# Tuning a helical minibinder against a Thioalkalivibrio solute-binding protein

The chemical problem at this site is that charged, polar and greasy groups share one surface, spread over helices, strands and loops. A binder has to cover the nonpolar parts while finding partners for the polar groups it takes out of water. The target is a solute-binding protein family 3/N-terminal domain-containing protein from Thioalkalivibrio, and the binder is a 92-residue minibinder. All structures and outcomes here are computed predictions, and none has been checked at the bench.

Target sequence: MLGRLLAGIAVLGMLSVPTVADEREAFHIAGDQDEAPYGYINRDGRFVGHYVQLMQEAFAHLWVPLRHEPYEWEEAQRLVKEGKADAIITTMTPEREEYLIASEVALAEPEWVAFVREDHPERDVLLAKERLEDFAGYRVLDYAGNGWGKANLEGLDVQREGTLSENLRRLAAGEGDVLINMSEVTEHTIRELKRAYPDEANALDRLVASSNVLDVTSMRLLVRKDSPHVHLVPRIDKVLRELGI

Starting binder: DAEERFEKFLRKLRRLERALQEGIRAIADDGDGDDRDDEKEEFLAMARKTLEQLFDNYMSEAGDDFDEDLAREARREVDNAFRRLRRLARAL

Modelled complex:
Amino acid sequence: MLGRLLAGIAVLGMLSVPTVADEREAFHIAGDQDEAPYGYINRDGRFVGHYVQLMQEAFAHLWVPLRHEPYEWEEAQRLVKEGKADAIITTMTPEREEYLIASEVALAEPEWVAFVREDHPERDVLLAKERLEDFAGYRVLDYAGNGWGKANLEGLDVQREGTLSENLRRLAAGEGDVLINMSEVTEHTIRELKRAYPDEANALDRLVASSNVLDVTSMRLLVRKDSPHVHLVPRIDKVLRELGI
Amino acid sequence: DAEERFEKFLRKLRRLERALQEGIRAIADDGDGDDRDDEKEEFLAMARKTLEQLFDNYMSEAGDDFDEDLAREARREVDNAFRRLRRLARAL
Repeated sequence: MLGRLLAGIAVLGMLSVPTVADEREAFHIAGDQDEAPYGYINRDGRFVGHYVQLMQEAFAHLWVPLRHEPYEWEEAQRLVKEGKADAIITTMTPEREEYLIASEVALAEPEWVAFVREDHPERDVLLAKERLEDFAGYRVLDYAGNGWGKANLEGLDVQREGTLSENLRRLAAGEGDVLINMSEVTEHTIRELKRAYPDEANALDRLVASSNVLDVTSMRLLVRKDSPHVHLVPRIDKVLRELGI
Repeated sequence: DAEERFEKFLRKLRRLERALQEGIRAIADDGDGDDRDDEKEEFLAMARKTLEQLFDNYMSEAGDDFDEDLAREARREVDNAFRRLRRLARAL
């Protein structure tokens, strides 16, 4: 039994007890439950999204048991840092690099784009901007706690408060000039807002996304360096490349 | 387009089923008869959860353009895929 759960052909000949953990213990990804459409709890209470499906498919090809479970983001980070989970999915930072290694294949490269009201007097000027500093002189809406925004919107006139949802409703109602965020997360949020606030749906439909990409972040599988599963990272990368990620 | 999403779902399902079949064959080929049945059952339980996750993702992507007939067909295709995996495990 114990040798049968060694994933793939590459682990042949591993007889000793230390590799038994790979055979029996699931690879544990502590997932962010609040990042629709990448990973989130849907209206039926199920953990779904792009990362969840992608990891599920990759690990089926590896024949390695997978626990991909939802947490509040702070808790997910704590679990991996404390050795209670094997991995998280996020961008690499110098602090994380001290105890995590990243997959070579990015799981997603979310694009950050500008959102503007269709009827804004300078709509075409705002949508044509190609760099973050080009928004100087405009009121930029951003949600509280957006780390990307704090790092990348410095020097702009930023109204930083509330949630993404609240800021999209403000923008649609005529506040501010522009909101800059991950394209897919923002589009998903607009769809949910129209469902939750039918009276605002026409205003929300007037929000237009720029086709100009202002930034791209690289979301990777970050695996704890001392995980008993860390040797799987090259194999995970191989499968991800074969899936055409 | 609801039909395009369904066709993408079917392609993912078929690919996933093939990968799971190879896993069952690998367990059968390792040749420890007594433990083999237990490993197959553990693998089938994982396979069931994996197939249900694919279904849950498909249903969540449907949003407001939900198509009841395609949803029933997706449910049926997942159930059939799992039944085929279970038959393979019994046969090997």

Each mutant is made from the running best and compared with it, beginning with the starting binder.

## 1. D79N

The predicted binding verdict for D79N in the binder is no real change. Position 79, in helix 3, has no persistent target contact as either Asp or Asn. The pose shifts, but removing this charge brings no evident benefit, so the starting design stays.

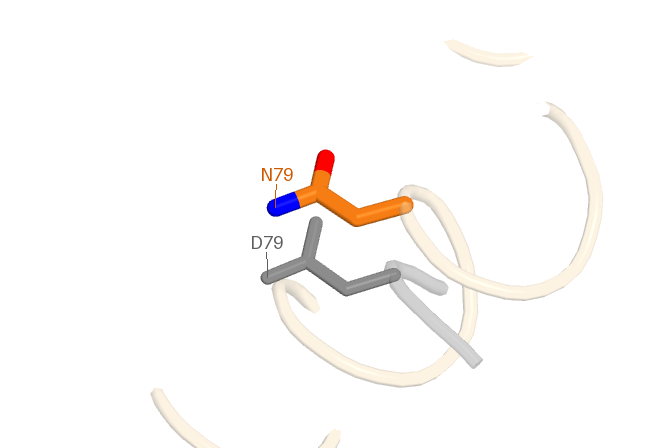
D79N, with no target residue near enough to draw; in the close-ups, old side chains are gray, new ones orange and target residues blue. Dashes in these pictures mark polar contacts in a single prediction; some don't hold up in repeat predictions, and the text doesn't count them.

## 2. D32G+D35W+E39I

D32G+D35W+E39I seems to leave predicted affinity intact. The binder's loop residue Asp32 grazes target Met1, while in helix 2 Asp35 rests against Met1 and Glu39 against target Arg4. The pose shifts and none of the replacements holds a contact, suggesting that these interactions with the target's N-terminus are dispensable. The mutations are not kept.

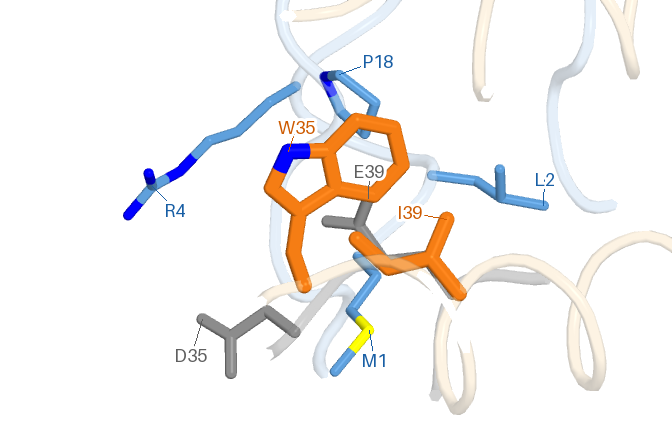
E39I and D35W, shown with target Met1, Leu2, Arg4 and Pro18.

## 3. L20N

Our model estimates that L20N diminishes binding. Leu20, in binder helix 1, only brushes target Ala60, and with Asn the complex cannot be placed reliably. An alanine methyl offers an amide no hydrogen bond, so the likely cost is putting a polar group in nonpolar surroundings. Leu stays.

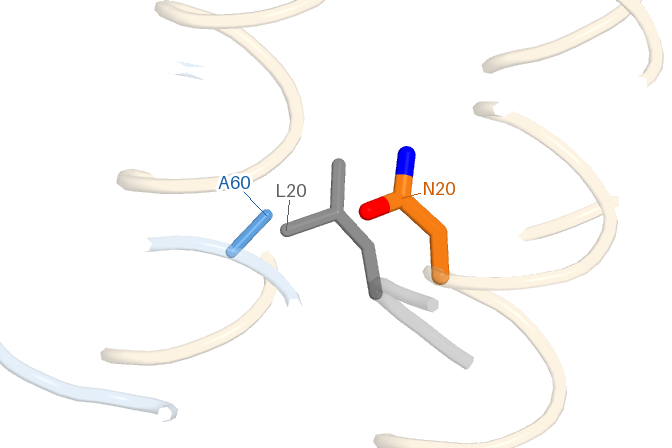
L20N beside target Ala60.

## 4. S60D

For the S60D variant, the predicted strength of binding shrinks. Ser60, in binder helix 2, hydrogen-bonds to Asn42 on a target strand, whereas the Asp version has no dependable docked arrangement. A carboxylate is larger than a hydroxyl, costlier to desolvate and unable to donate a hydrogen bond, any of which could matter. Ser is retained.

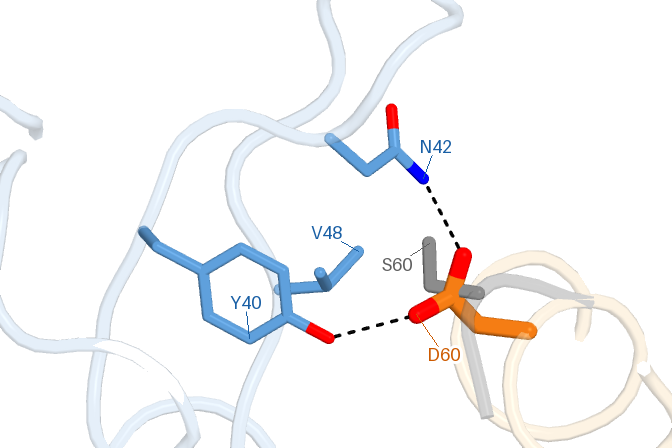
S60D with target Tyr40, Asn42 and Val48.

## 5. I27E

Consider I27E: relative to the running best, computed affinity is neither raised nor lowered. Neither side chain at this helix 1 position stays in touch with the target. Elsewhere, binder Met46 gains contact with target Trp63 as binder Ala26 loses it, which may be an even trade. The mutation is not adopted.

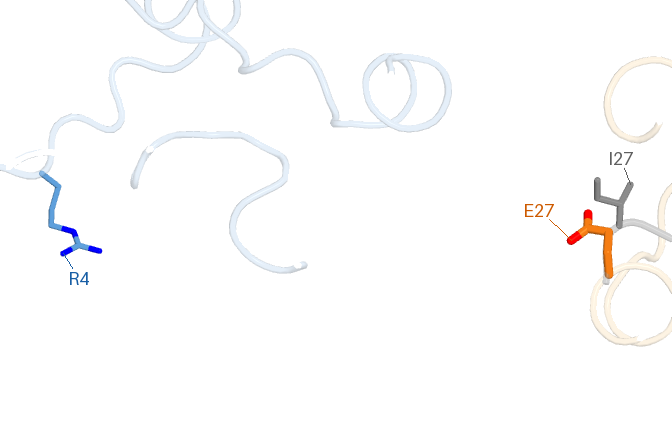
I27E and target Arg4.

## 6. S60T+G63N+D64Q

The modelled verdict on S60T+G63N+D64Q is much weaker binding. Beforehand, binder Ser60 bonds to target Asn42, and in the following loop Gly63 skims target Arg195 while Asp64 forms a salt bridge with it. Afterwards, no trustworthy pose emerges. Thr adds a branch, Asn restricts the loop and Gln removes the charge, but their effects cannot be separated. All are discarded.

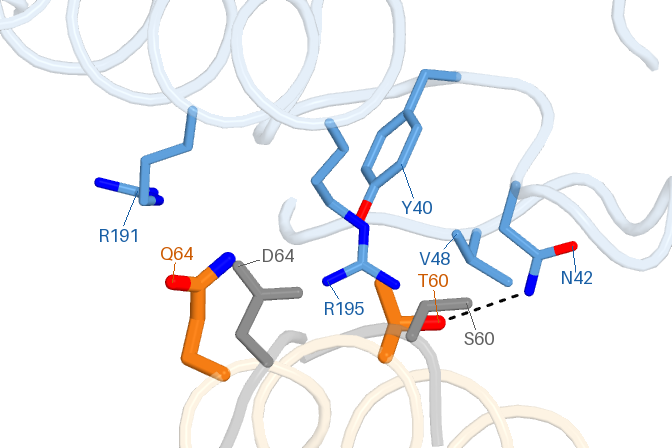
S60T and D64Q with target Tyr40, Asn42, Val48, Arg191 and Arg195.

## 7. G31N

G31N appears to preserve predicted affinity. This binder loop position makes no lasting target contact before or after, so the added amide presumably just faces water. The starting design remains the running best.

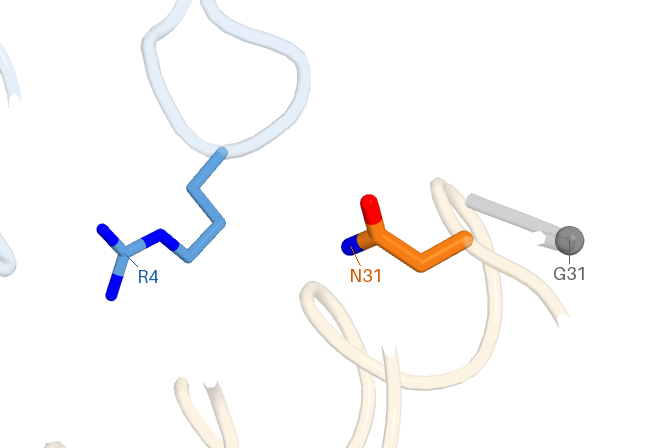
G31N and target Arg4.

## 8. D35E+K49Q+T50S

Our model estimates that D35E+K49Q+T50S boosts binding. All three positions are in binder helix 2. Glu35 gives up the contact Asp35 had with target Met1. Where Lys49 barely reaches target Gln56, Gln49 lies against it, and where Thr50 simply touches Gln56, Ser50 hydrogen-bonds to it.

A glutamine amide both donates and accepts hydrogen bonds, so neutral polar neighbors plausibly suit it. Still, no single mutation can take the credit. The set is carried forward as the new running best.

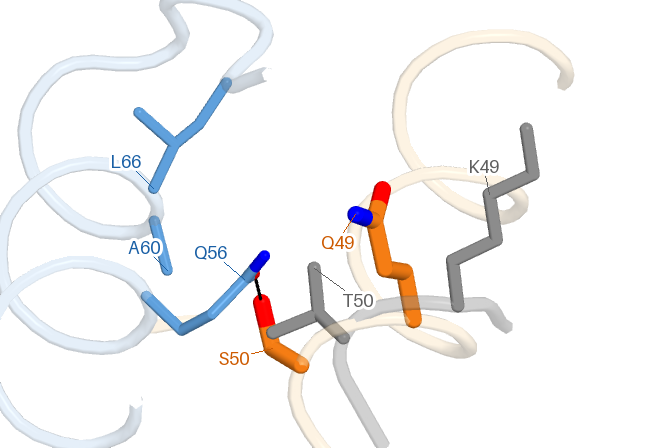
T50S and K49Q with target Gln56, Ala60 and Leu66.

## 9. D56L

For the D56L variant, predicted binding strength falls sharply. Asp56, in binder helix 2, lies against the target's strand residue Arg46 and forms a salt bridge with it. With Leu, the model finds no convincing complex. Leu is similar in shape but cannot pair with a guanidinium, so the lost charge is the likeliest cause. Asp stays.

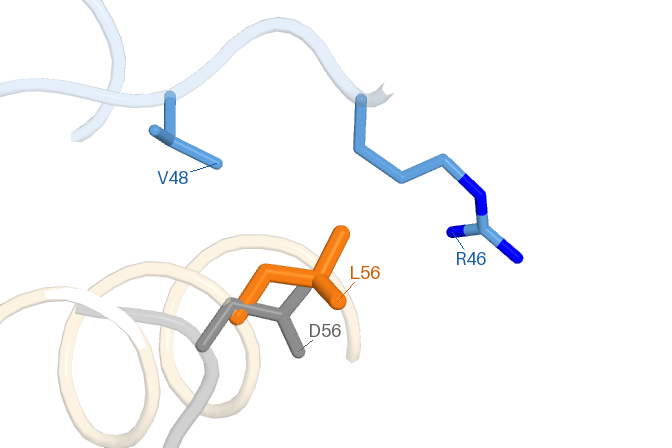
D56L with target Arg46 and Val48.

## 10. R15H

Consider R15H: against the running best, expected affinity is greatly lowered. Arg15, in binder helix 1, makes a salt bridge with target Glu57 and leans on target Leu243. The His mutant has no reliable pose. Being shorter and mostly neutral, histidine probably supplies neither the reach nor the charge, and Arg is kept.

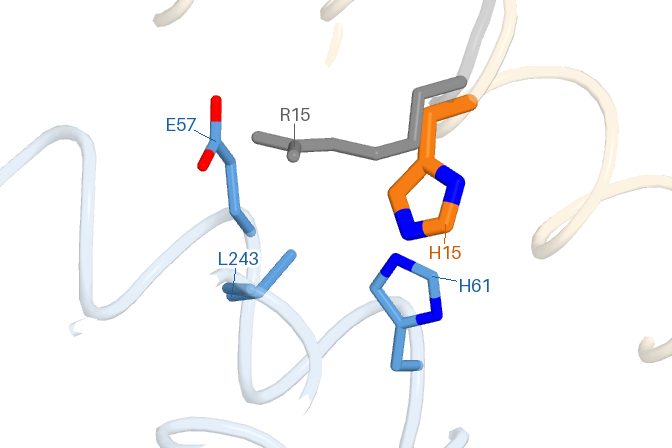
R15H with target Glu57, His61 and Leu243.

## 11. A26R+S50N+N57Q

The computed verdict on A26R+S50N+N57Q is that binding worsens substantially. In the running best, helix 1's Ala26 touches target Trp63 and helix 2's Ser50 bonds to target Gln56. Binder Asn57, also in helix 2, hydrogen-bonds to the backbone of target Gly49 and nestles against that residue and target Gln53.

The mutant cannot be docked with confidence. Every replacement is larger, so crowding is plausible, and the longer Gln57 might overshoot its backbone partner. The culprit is unresolved and the set is dropped.

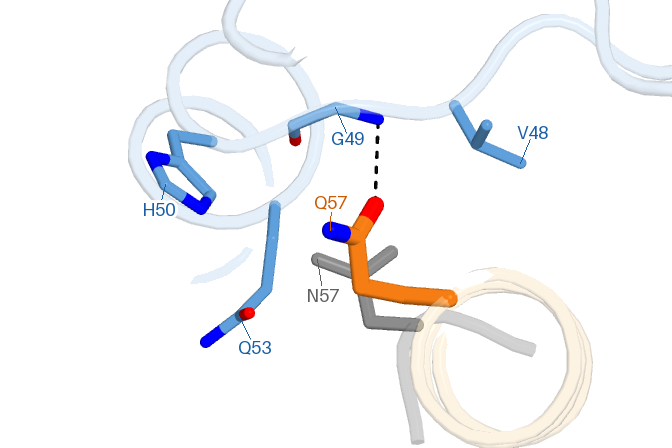
N57Q with target Val48, Gly49, His50 and Gln53.

## 12. L20Y

L20Y seems to enhance predicted affinity. Tyr20 settles against target Ala60, which Leu only grazes, and neighboring binder Ala19 now contacts Ala60 too. The gain comes despite losing the hydrogen bond between binder Ser50 and target Gln56.

Taken with L20N, this suggests that the position rewards a broad nonpolar surface, which the ring supplies and a short amide lacks. Tyr20 joins the running best.

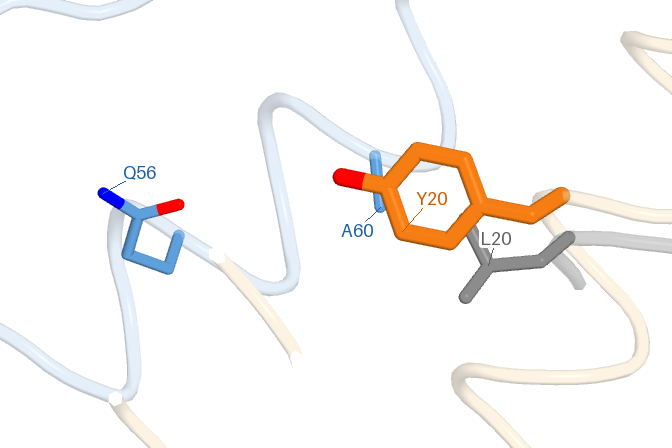
L20Y with target Gln56 and Ala60.

## 13. F43I+M46V+S60L

Our model estimates that F43I+M46V+S60L greatly diminishes binding. Along binder helix 2, Phe43 sits against target Trp63, Met46 spans the target loop of Trp63, Val64 and Pro65, and Ser60 bonds to target Asn42 while touching Val48. No credible pose survives the changes. Ile removes an aromatic ring, Val shortens the reach toward the loop and Leu removes a hydroxyl, but this mutant alone cannot apportion blame. It is set aside.

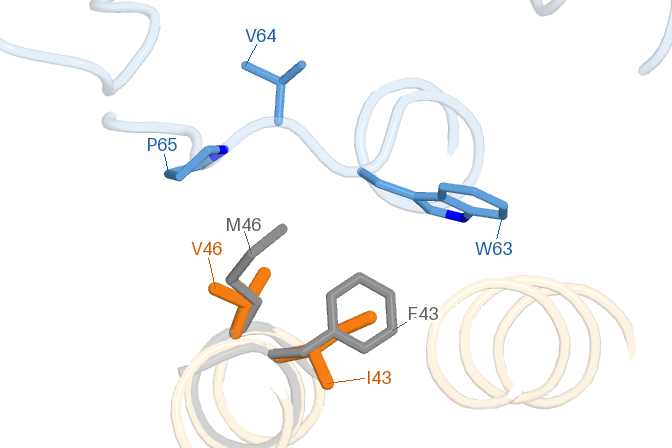
M46V and F43I laid onto the earlier design's pose, with target Trp63, Val64 and Pro65.

## 14. G31D

For the G31D variant, the predicted strength of binding holds level. Like Gly and Asn, Asp finds no stable target partner from this binder loop position, which seems indifferent even to a charge. The running best is unchanged.

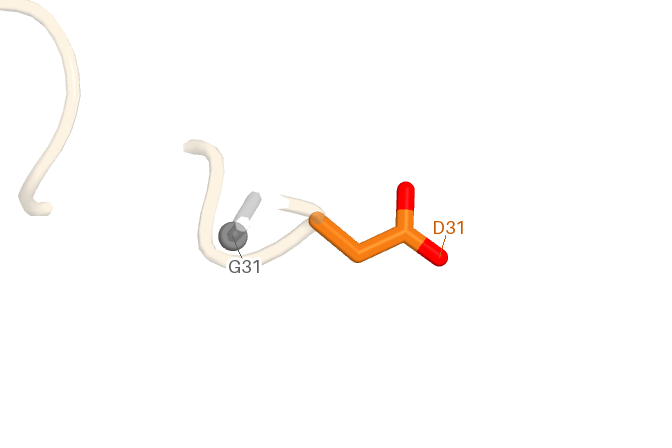
G31D, with no target residue close enough to show.

## 15. F43I

Consider F43I by itself: relative to the running best, predicted affinity is greatly raised. Ile43 keeps the contact that Phe makes with target Trp63, and binder Tyr20 and Glu22 now reach that tryptophan as well. Binder Gln49 gains a hydrogen bond to target Gln56, while binder Ser60 loses its contact with target Val48.

The smaller side chain may let both helices close around the indole. The result also points to M46V, S60L or the combination as the trouble in mutant 13. Ile43 is carried forward.

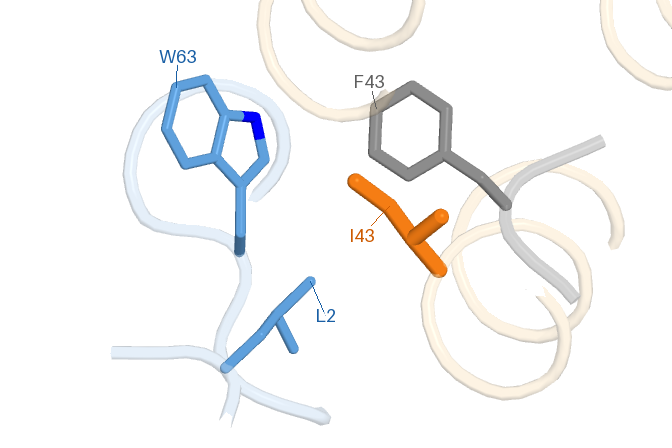
F43I with target Leu2 and Trp63.

## What this target asks of a binder

The overall best design is mutant 15, carrying L20Y+D35E+F43I+K49Q+T50S. It has a confidently modelled interface and is predicted to bind far better than the start.

Final binder: DAEERFEKFLRKLRRLERAYQEGIRAIADDGDGDERDDEKEEILAMARQSLEQLFDNYMSEAGDDFDEDLAREARREVDNAFRRLRRLARAL

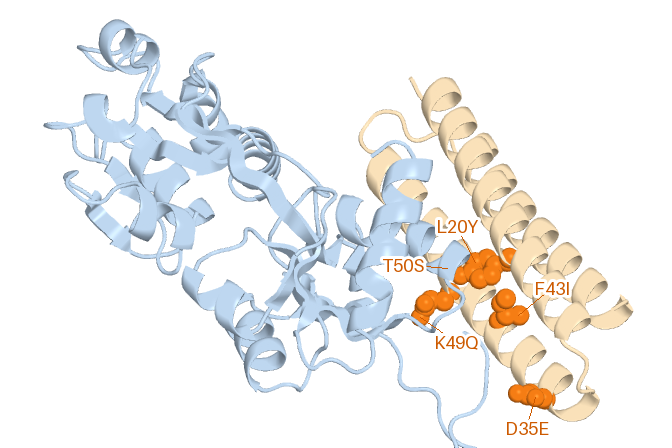
The final complex, with the target pale blue, the binder pale orange and side chains that differ from the start as orange spheres.

The predictions favor a fitted, largely nonpolar surface around target Ala60 and Trp63. Binder Ala19, Tyr20, Glu22, Ala26, Ile43 and Met46 line this patch, with Met46 extending to target Val64 and Pro65. Size preferences are local: Tyr beats Leu at binder position 20, while Ile beats Phe at 43.

They also favor keeping the charge pairs of binder Arg15 with target Glu57 and binder Asp56 with target Arg46. Neutral polar side chains carry much of the rest. Binder Gln49 and Ser50 both hydrogen-bond to target Gln56 in the final model. Binder Gln49, Gln53 and Asn57 bond to the backbone of target Leu66, Phe47 and Gly49 respectively, and binder Ser60 pairs with target Asn42.

The modelled results argue against Asn at binder position 20, His at 15 and Leu at 56. Replacing binder Ser60 also looks risky, since every mutant that does so fares worse, although only Asp is tried alone. The changes tried at binder positions 27, 31, 32, 39 and 79 offer little predicted gain.